User: The target is a bacterial NADPH-dependent FMN reductase-like domain-containing protein.

Target sequence: MKNILLVSTSLNSGSRSRKMLKIIKEKMQNLDLNVDFVDLMDYELPFCDGRYPLSEYGKNAVKLDEKIKWADAYVFGMAVYCYSISGVFKNMIDICCGGMSNKPFGIAAASGGTMSYMAVEDLQKILSFEVRAIAYPRVVFAANEHWDKDGKRDEGLMDPIPERIDEFVESFSNFIKKI

Starting binder: MSWKEVLKMDLDDFLESDNLPEFLKKMSPSDTYILVNKIQYHYIQNGDDDKIIELVQIYIKVLK

Here is the predicted structure of the unmutated complex.
Amino acid sequence: MKNILLVSTSLNSGSRSRKMLKIIKEKMQNLDLNVDFVDLMDYELPFCDGRYPLSEYGKNAVKLDEKIKWADAYVFGMAVYCYSISGVFKNMIDICCGGMSNKPFGIAAASGGTMSYMAVEDLQKILSFEVRAIAYPRVVFAANEHWDKDGKRDEGLMDPIPERIDEFVESFSNFIKKI
Amino acid sequence: MSWKEVLKMDLDDFLESDNLPEFLKKMSPSDTYILVNKIQYHYIQNGDDDKIIELVQIYIKVLK
């Protein structure tokens, strides 16, 4: 049975990417997978400064490293900041990337607009170059317009995103079980 | 086999290459990113992942 780690990388309590990731978690738990969830809000890290070994970054770094190494695959929930991943997400990669080596990952991204898809490509580039990780090609990408048109931040997802989440969960879970 | 040649292959031809395991084993990190893009192109064009699964199974095996 494959181990999947879902990682929420937002420090915003109202994160849209976290909301999508929790929907993905619930659906994946029904698919013969060992699912674990990490929220970076619960794992404060110092900035990467090149220190060694990893335990010098503290208990949270050690706990994250253990969960990352436990996983066979990942789903990263991400927000788009300045056309890229968040600083906290990059910092987690800077410290903990070794355990991700040669493993596949999926992406659930929330952004203000559709031009922000290049933030997804940044993550794919970073992990491919650094640890030879394999980005799953289907990405769940939701922009501002995909949330309740009244503009409220806590509303549910609008069409077609729920169907895209279902498609992602089915296809990525099948991919993970077969590789 | 070179990346210039690989970029011209469809995924079927790439998977049938006699030296595929050796090529995958010797890839640099930047080559891995190119591989990821080739996987994405195939998925966009065909909407399935059967060939992607096969490729990744071979890749994972040769890294062991």

Reply: All structures and binding effects here are computed estimates that only experiments could confirm.

User: Binder I39 and Q40 rest against target P137, and Q40 hydrogen-bonds to target Q124. What do I39L and Q40R do to affinity?

Reply: They lower predicted affinity, so the starting binder remains the template. The variant has no reliable pose to explain why.

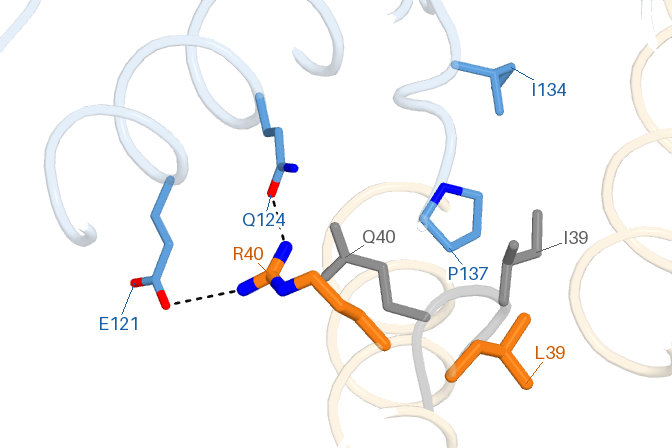
I39L and Q40R near target Q124 and P137, with old side chains gray, new ones orange and target residues blue. The close-ups each come from a single predicted structure, whose polar contacts are dashed; a bond that most other predictions lack is treated as absent in the text.

User: Binder D49 hydrogen-bonds to target Y136, and Y59 touches target I134. Do D49R and Y59W favor complex formation?

Reply: They disfavor it in the prediction, and the template stays. The pose is uncertain, though reversing the charge near target R138 could cause repulsion.

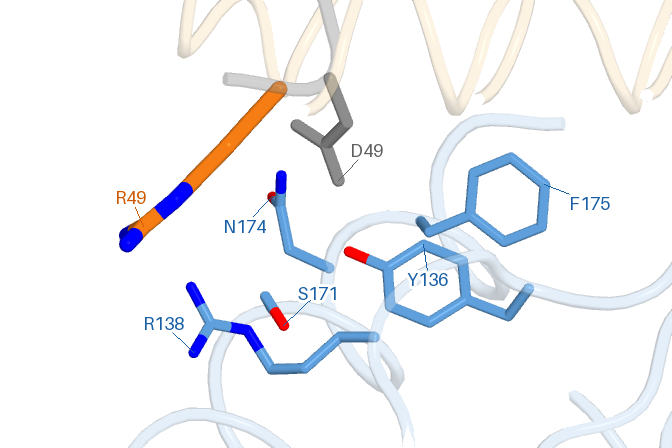
D49R, laid onto the earlier pose, near target Y136 and R138.

User: Binder I60 contacts target I179, and L63 contacts target N102. What's the verdict on I60L with L63I?

Reply: Much stronger predicted binding, making this the new template. L60 reaches both target residues, I63 keeps N102, and binder Y59 gains a hydrogen bond to N102. Both changes only move a side-chain branch, so better shape fit is the likely reason.

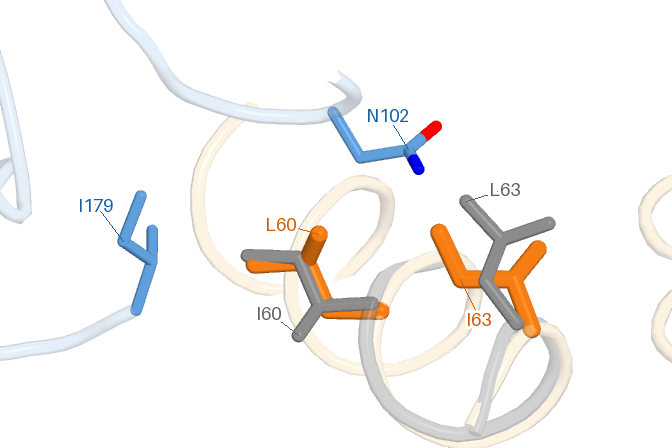
I60L and L63I beside target N102 and I179.

User: Binder Y33 lies across target Q124, K125, S128 and F129, while I44 has no steady contact. I claim Y33A with I44A binds better. Agree?

Reply: Agreed, it is predicted to bind better and becomes the template. A33 retains target S128 and F129, while A44 meets target P137 and R138, hydrogen-bonding to the latter through its backbone. The binder shifts, bringing I34 onto target F129 and N37 into a hydrogen bond with target S128. Smaller side chains may let the helix settle closer.

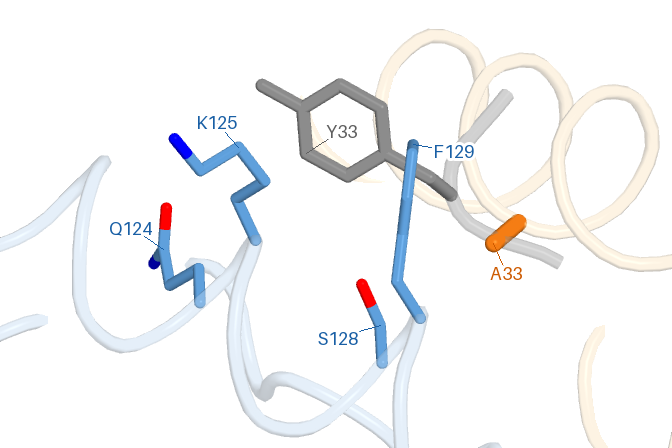
Y33A beside target Q124, K125, S128 and F129.

User: Binder P29 touches target R132, S30 touches target F129, and Y41 grazes target P137. Do P29R, S30I and Y41K improve binding?

Reply: Yes, in the prediction, and all three enter the template. R29 hydrogen-bonds to the backbone of target F129 and E130, despite the like charge of nearby R132. I30 offers target F129 a hydrophobic partner, and K41 hydrogen-bonds to target Q124. Any of these could contribute.

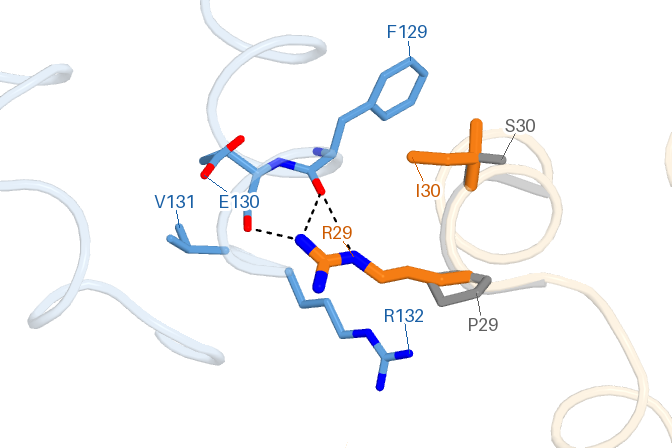
P29R and S30I near target F129, E130 and R132.

User: Binder M27, K38 and E54 make no steady target contacts. What is the expected effect of M27L, K38E and E54A?

Reply: Essentially none, so the template stands. The replacements also stay off the target, which probably explains it, although binder K41 loses its hydrogen bond.

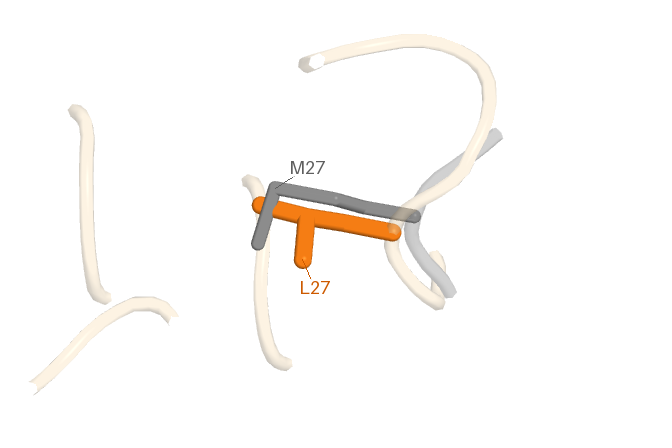
M27L, with no target residue close enough to draw.

User: Binder I34 touches target F129, and A44 sits against target P137 and R138. What do I34L and A44D do to affinity?

Reply: They reduce predicted affinity, and neither is kept. Both positions lose steady contact, and binder N37 and Q40 lose hydrogen bonds. Leucine's shape or aspartate's size and charge may disturb the helix's seating.

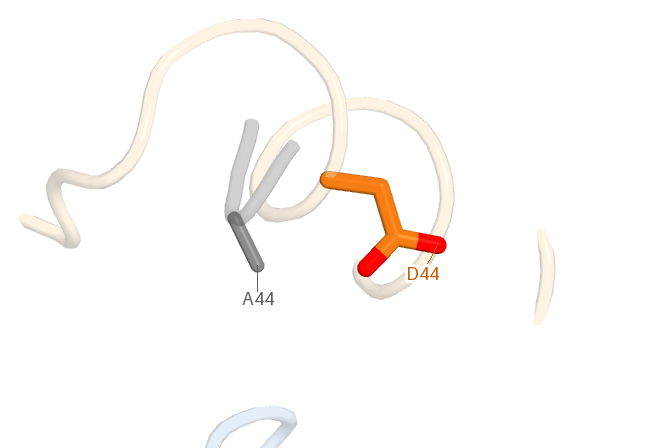
A44D, with the old binder laid onto the new pose and no target residue close enough to draw.

User: Binder Y43 has no steady contact in the template, and Q57 hydrogen-bonds to target K178's backbone. Do Y43Q and Q57Y favor complex formation?

Reply: The prediction strongly disfavors it, so the template holds. Q43 hydrogen-bonds to target P137's backbone, and Y57 trades its hydrogen bond for packing on target F175 and I179. The accompanying shift breaks binder R29's bond to target F129, so local gains may come at a cost elsewhere.

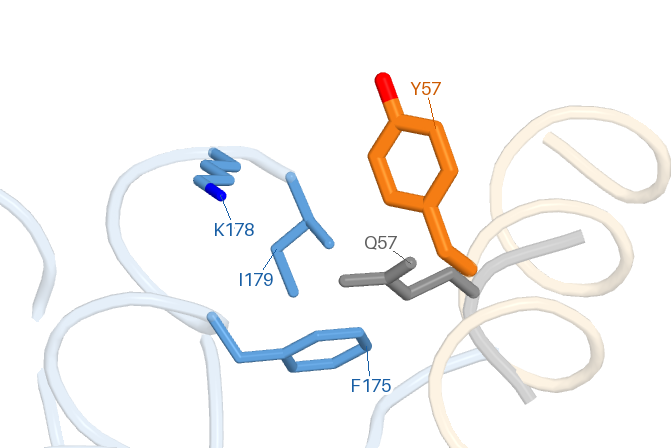
Q57Y near target F175, K178 and I179, with the old binder laid onto the new pose.

User: Binder A33 contacts target S128 and F129, and V56 contacts target I134, F175 and I179. What's the verdict on A33K with V56I?

Reply: Much weaker predicted binding, leaving the template unchanged. Both keep their partners, and K33 adds a hydrogen bond to target A133's backbone, but binder R29 and K41 lose theirs. Extra bulk at either site may pry the surfaces apart.

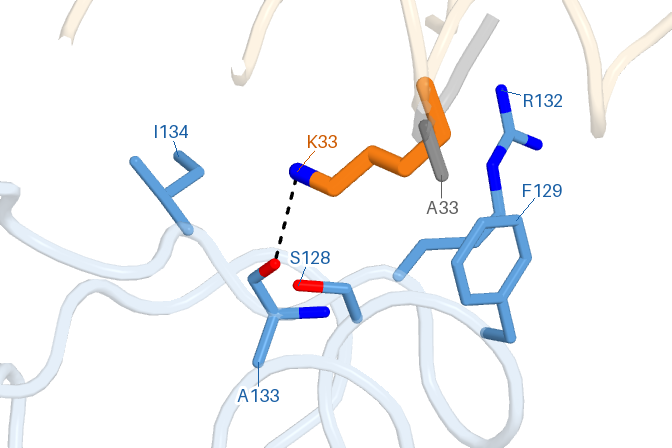
A33K beside target S128, F129 and A133.

User: Binder A44 meets target P137 and R138, while V56 and Y59 share target I134. I claim A44P, V56I and Y59F make a better binder. Agree?

Reply: I disagree: predicted binding is far worse, and the template stays. No dependable pose emerges. Proline can distort a helix, but the other changes may matter too.

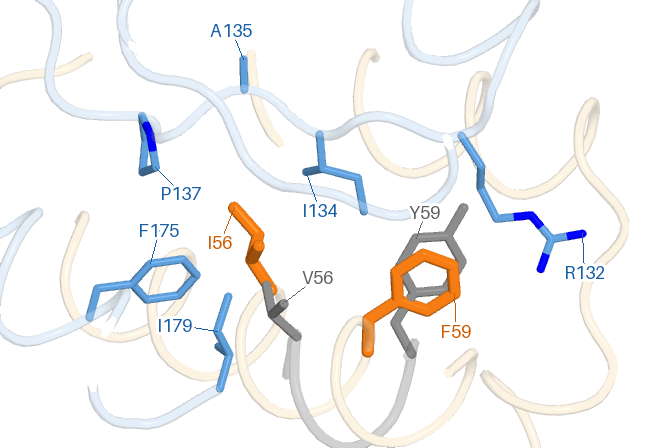
V56I and Y59F near target I134, F175 and I179.

User: Binder I53 lies against target F175 and K178, and Y59 against target I134. Do I53Y and Y59R improve binding?

Reply: No, they make predicted binding much worse and are dropped. The pose is too uncertain to show why, though crowding or added charge at this largely hydrophobic patch is plausible.

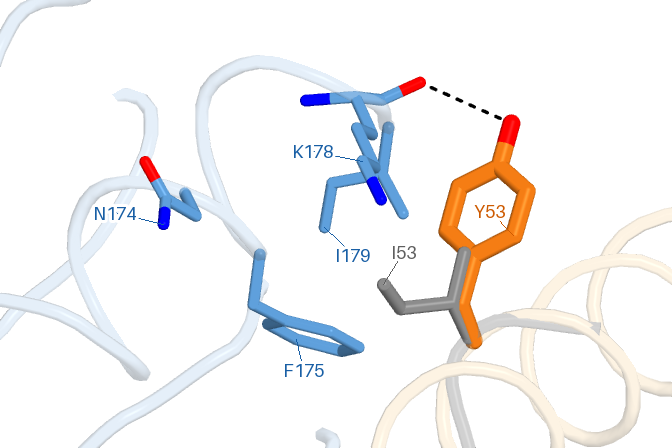
I53Y near target F175, K178 and I179.

User: Binder I30 and A33 both touch target F129, and A33 also touches target S128. What is the expected effect of I30V with A33L?

Reply: They are expected to diminish binding, so the template remains. Both keep their contacts, but binder I34 leaves target F129, K41 loses its hydrogen bond, and L60 leaves target N102. Added bulk at 33 may again be responsible, or the shorter side chain at 30.

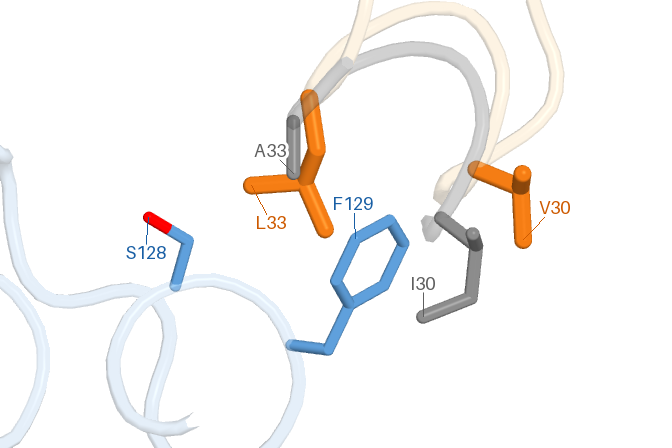
I30V and A33L beside target S128 and F129.

User: Binder Y43 lacks a steady partner, and L60 contacts target N102, I134 and I179. What do Y43R and L60Y do to affinity?

Reply: Predicted affinity falls sharply, and neither is kept. R43 hydrogen-bonds to target P137's backbone, and Y60 spreads further, bonding to the backbone of target K103 and I134. However, the binder shifts and I34 leaves target F129. The ring may fit only by displacing the rest of the interface.

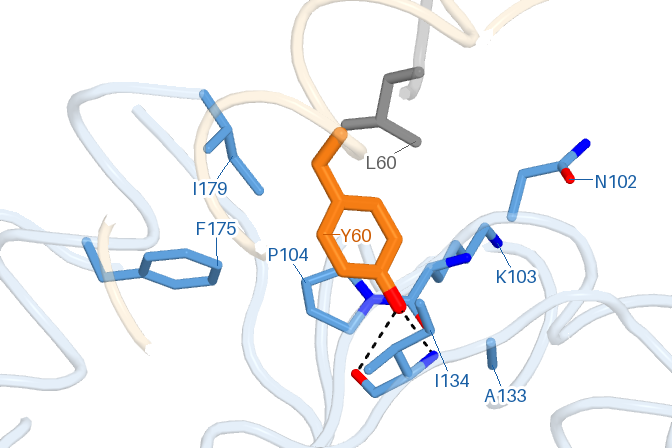
L60Y among target N102, K103, P104, I134, F175 and I179.

User: Binder Q40 and Q57 hydrogen-bond to the backbone of target A135 and K178, respectively, and L60 touches target N102, I134 and I179. Do Q40E, Q57N and L60Y favor complex formation?

Reply: They strongly disfavor it computationally, and the template stands. Without a trustworthy pose the cause is unclear, but glutamate cannot donate glutamine's hydrogen bond, and asparagine has less reach.

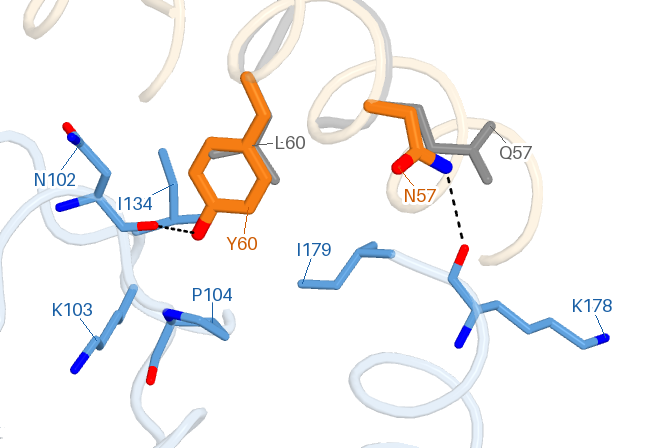
Q57N and L60Y near target N102, I134, K178 and I179.

User: Binder A33 touches target S128 and F129, Q40 bonds to target A135, and K41 to target Q124. What's the verdict on A33V, Q40N and K41P?

Reply: Far weaker predicted binding, so the template stays. V33 keeps only target F129, N40 just brushes target P137, and P41 has no steady contact. The two lost hydrogen bonds and a proline within the helix are likely contributors.

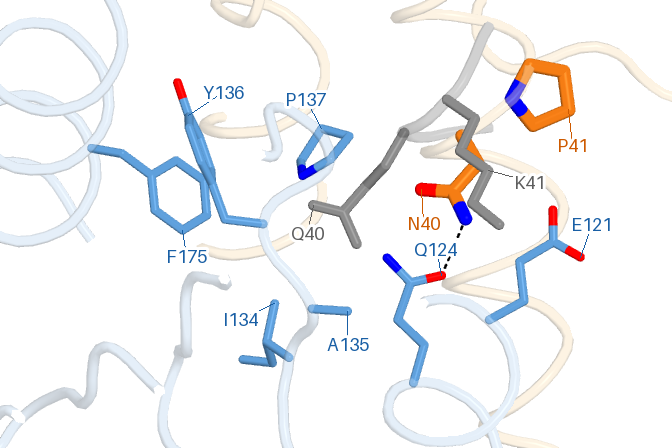
Q40N and K41P near target Q124, A135 and P137.

User: Which design is best overall?

Reply: The template carrying P29R, S30I, Y33A, Y41K, I44A, I60L and L63I, which has a confidently modelled interface and is predicted to bind far better than the start.

Final binder: MSWKEVLKMDLDDFLESDNLPEFLKKMSRIDTAILVNKIQKHYAQNGDDDKIIELVQIYLKVIK

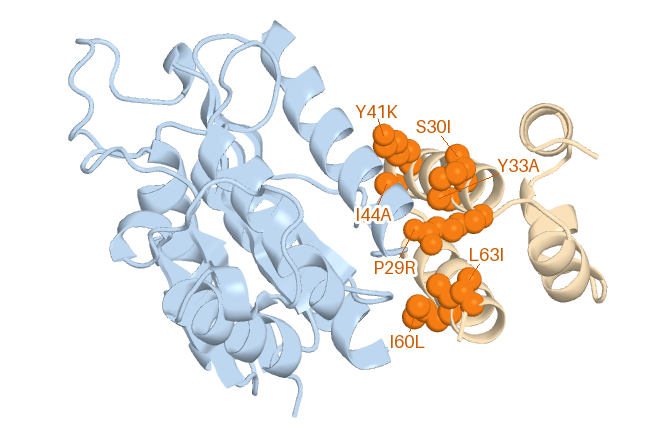
The final complex, with the target pale blue, the binder pale orange and changed side chains as orange spheres.

User: What does this target want from a binder?

Reply: The predictions favor two closely seated helices, though every variant combines changes, so individual preferences are inferences.

On one helix, binder I30 and I34 cover target F129, with small alanines at 33 and 44. Binder R29, N37, Q40 and K41 supply hydrogen bonds along the target's surface.

On the other, aliphatic binder I52, I53, V56 and L60 cover target I134, F175 and I179. Binder Y59 also contacts I134, and I63 meets target N102 and R132. Acidic binder D49 forms a salt bridge with target R138, and Q57 bonds to target K178's backbone.

The predictions argue against enlarging binder positions 33, 44 or 56, putting tyrosine at 53, 57 or 60, replacing Q40 or Y59, reversing the charge at 49, or introducing proline at 41 or 44. They favor preserving the fit of both helices over adding contacts at one site.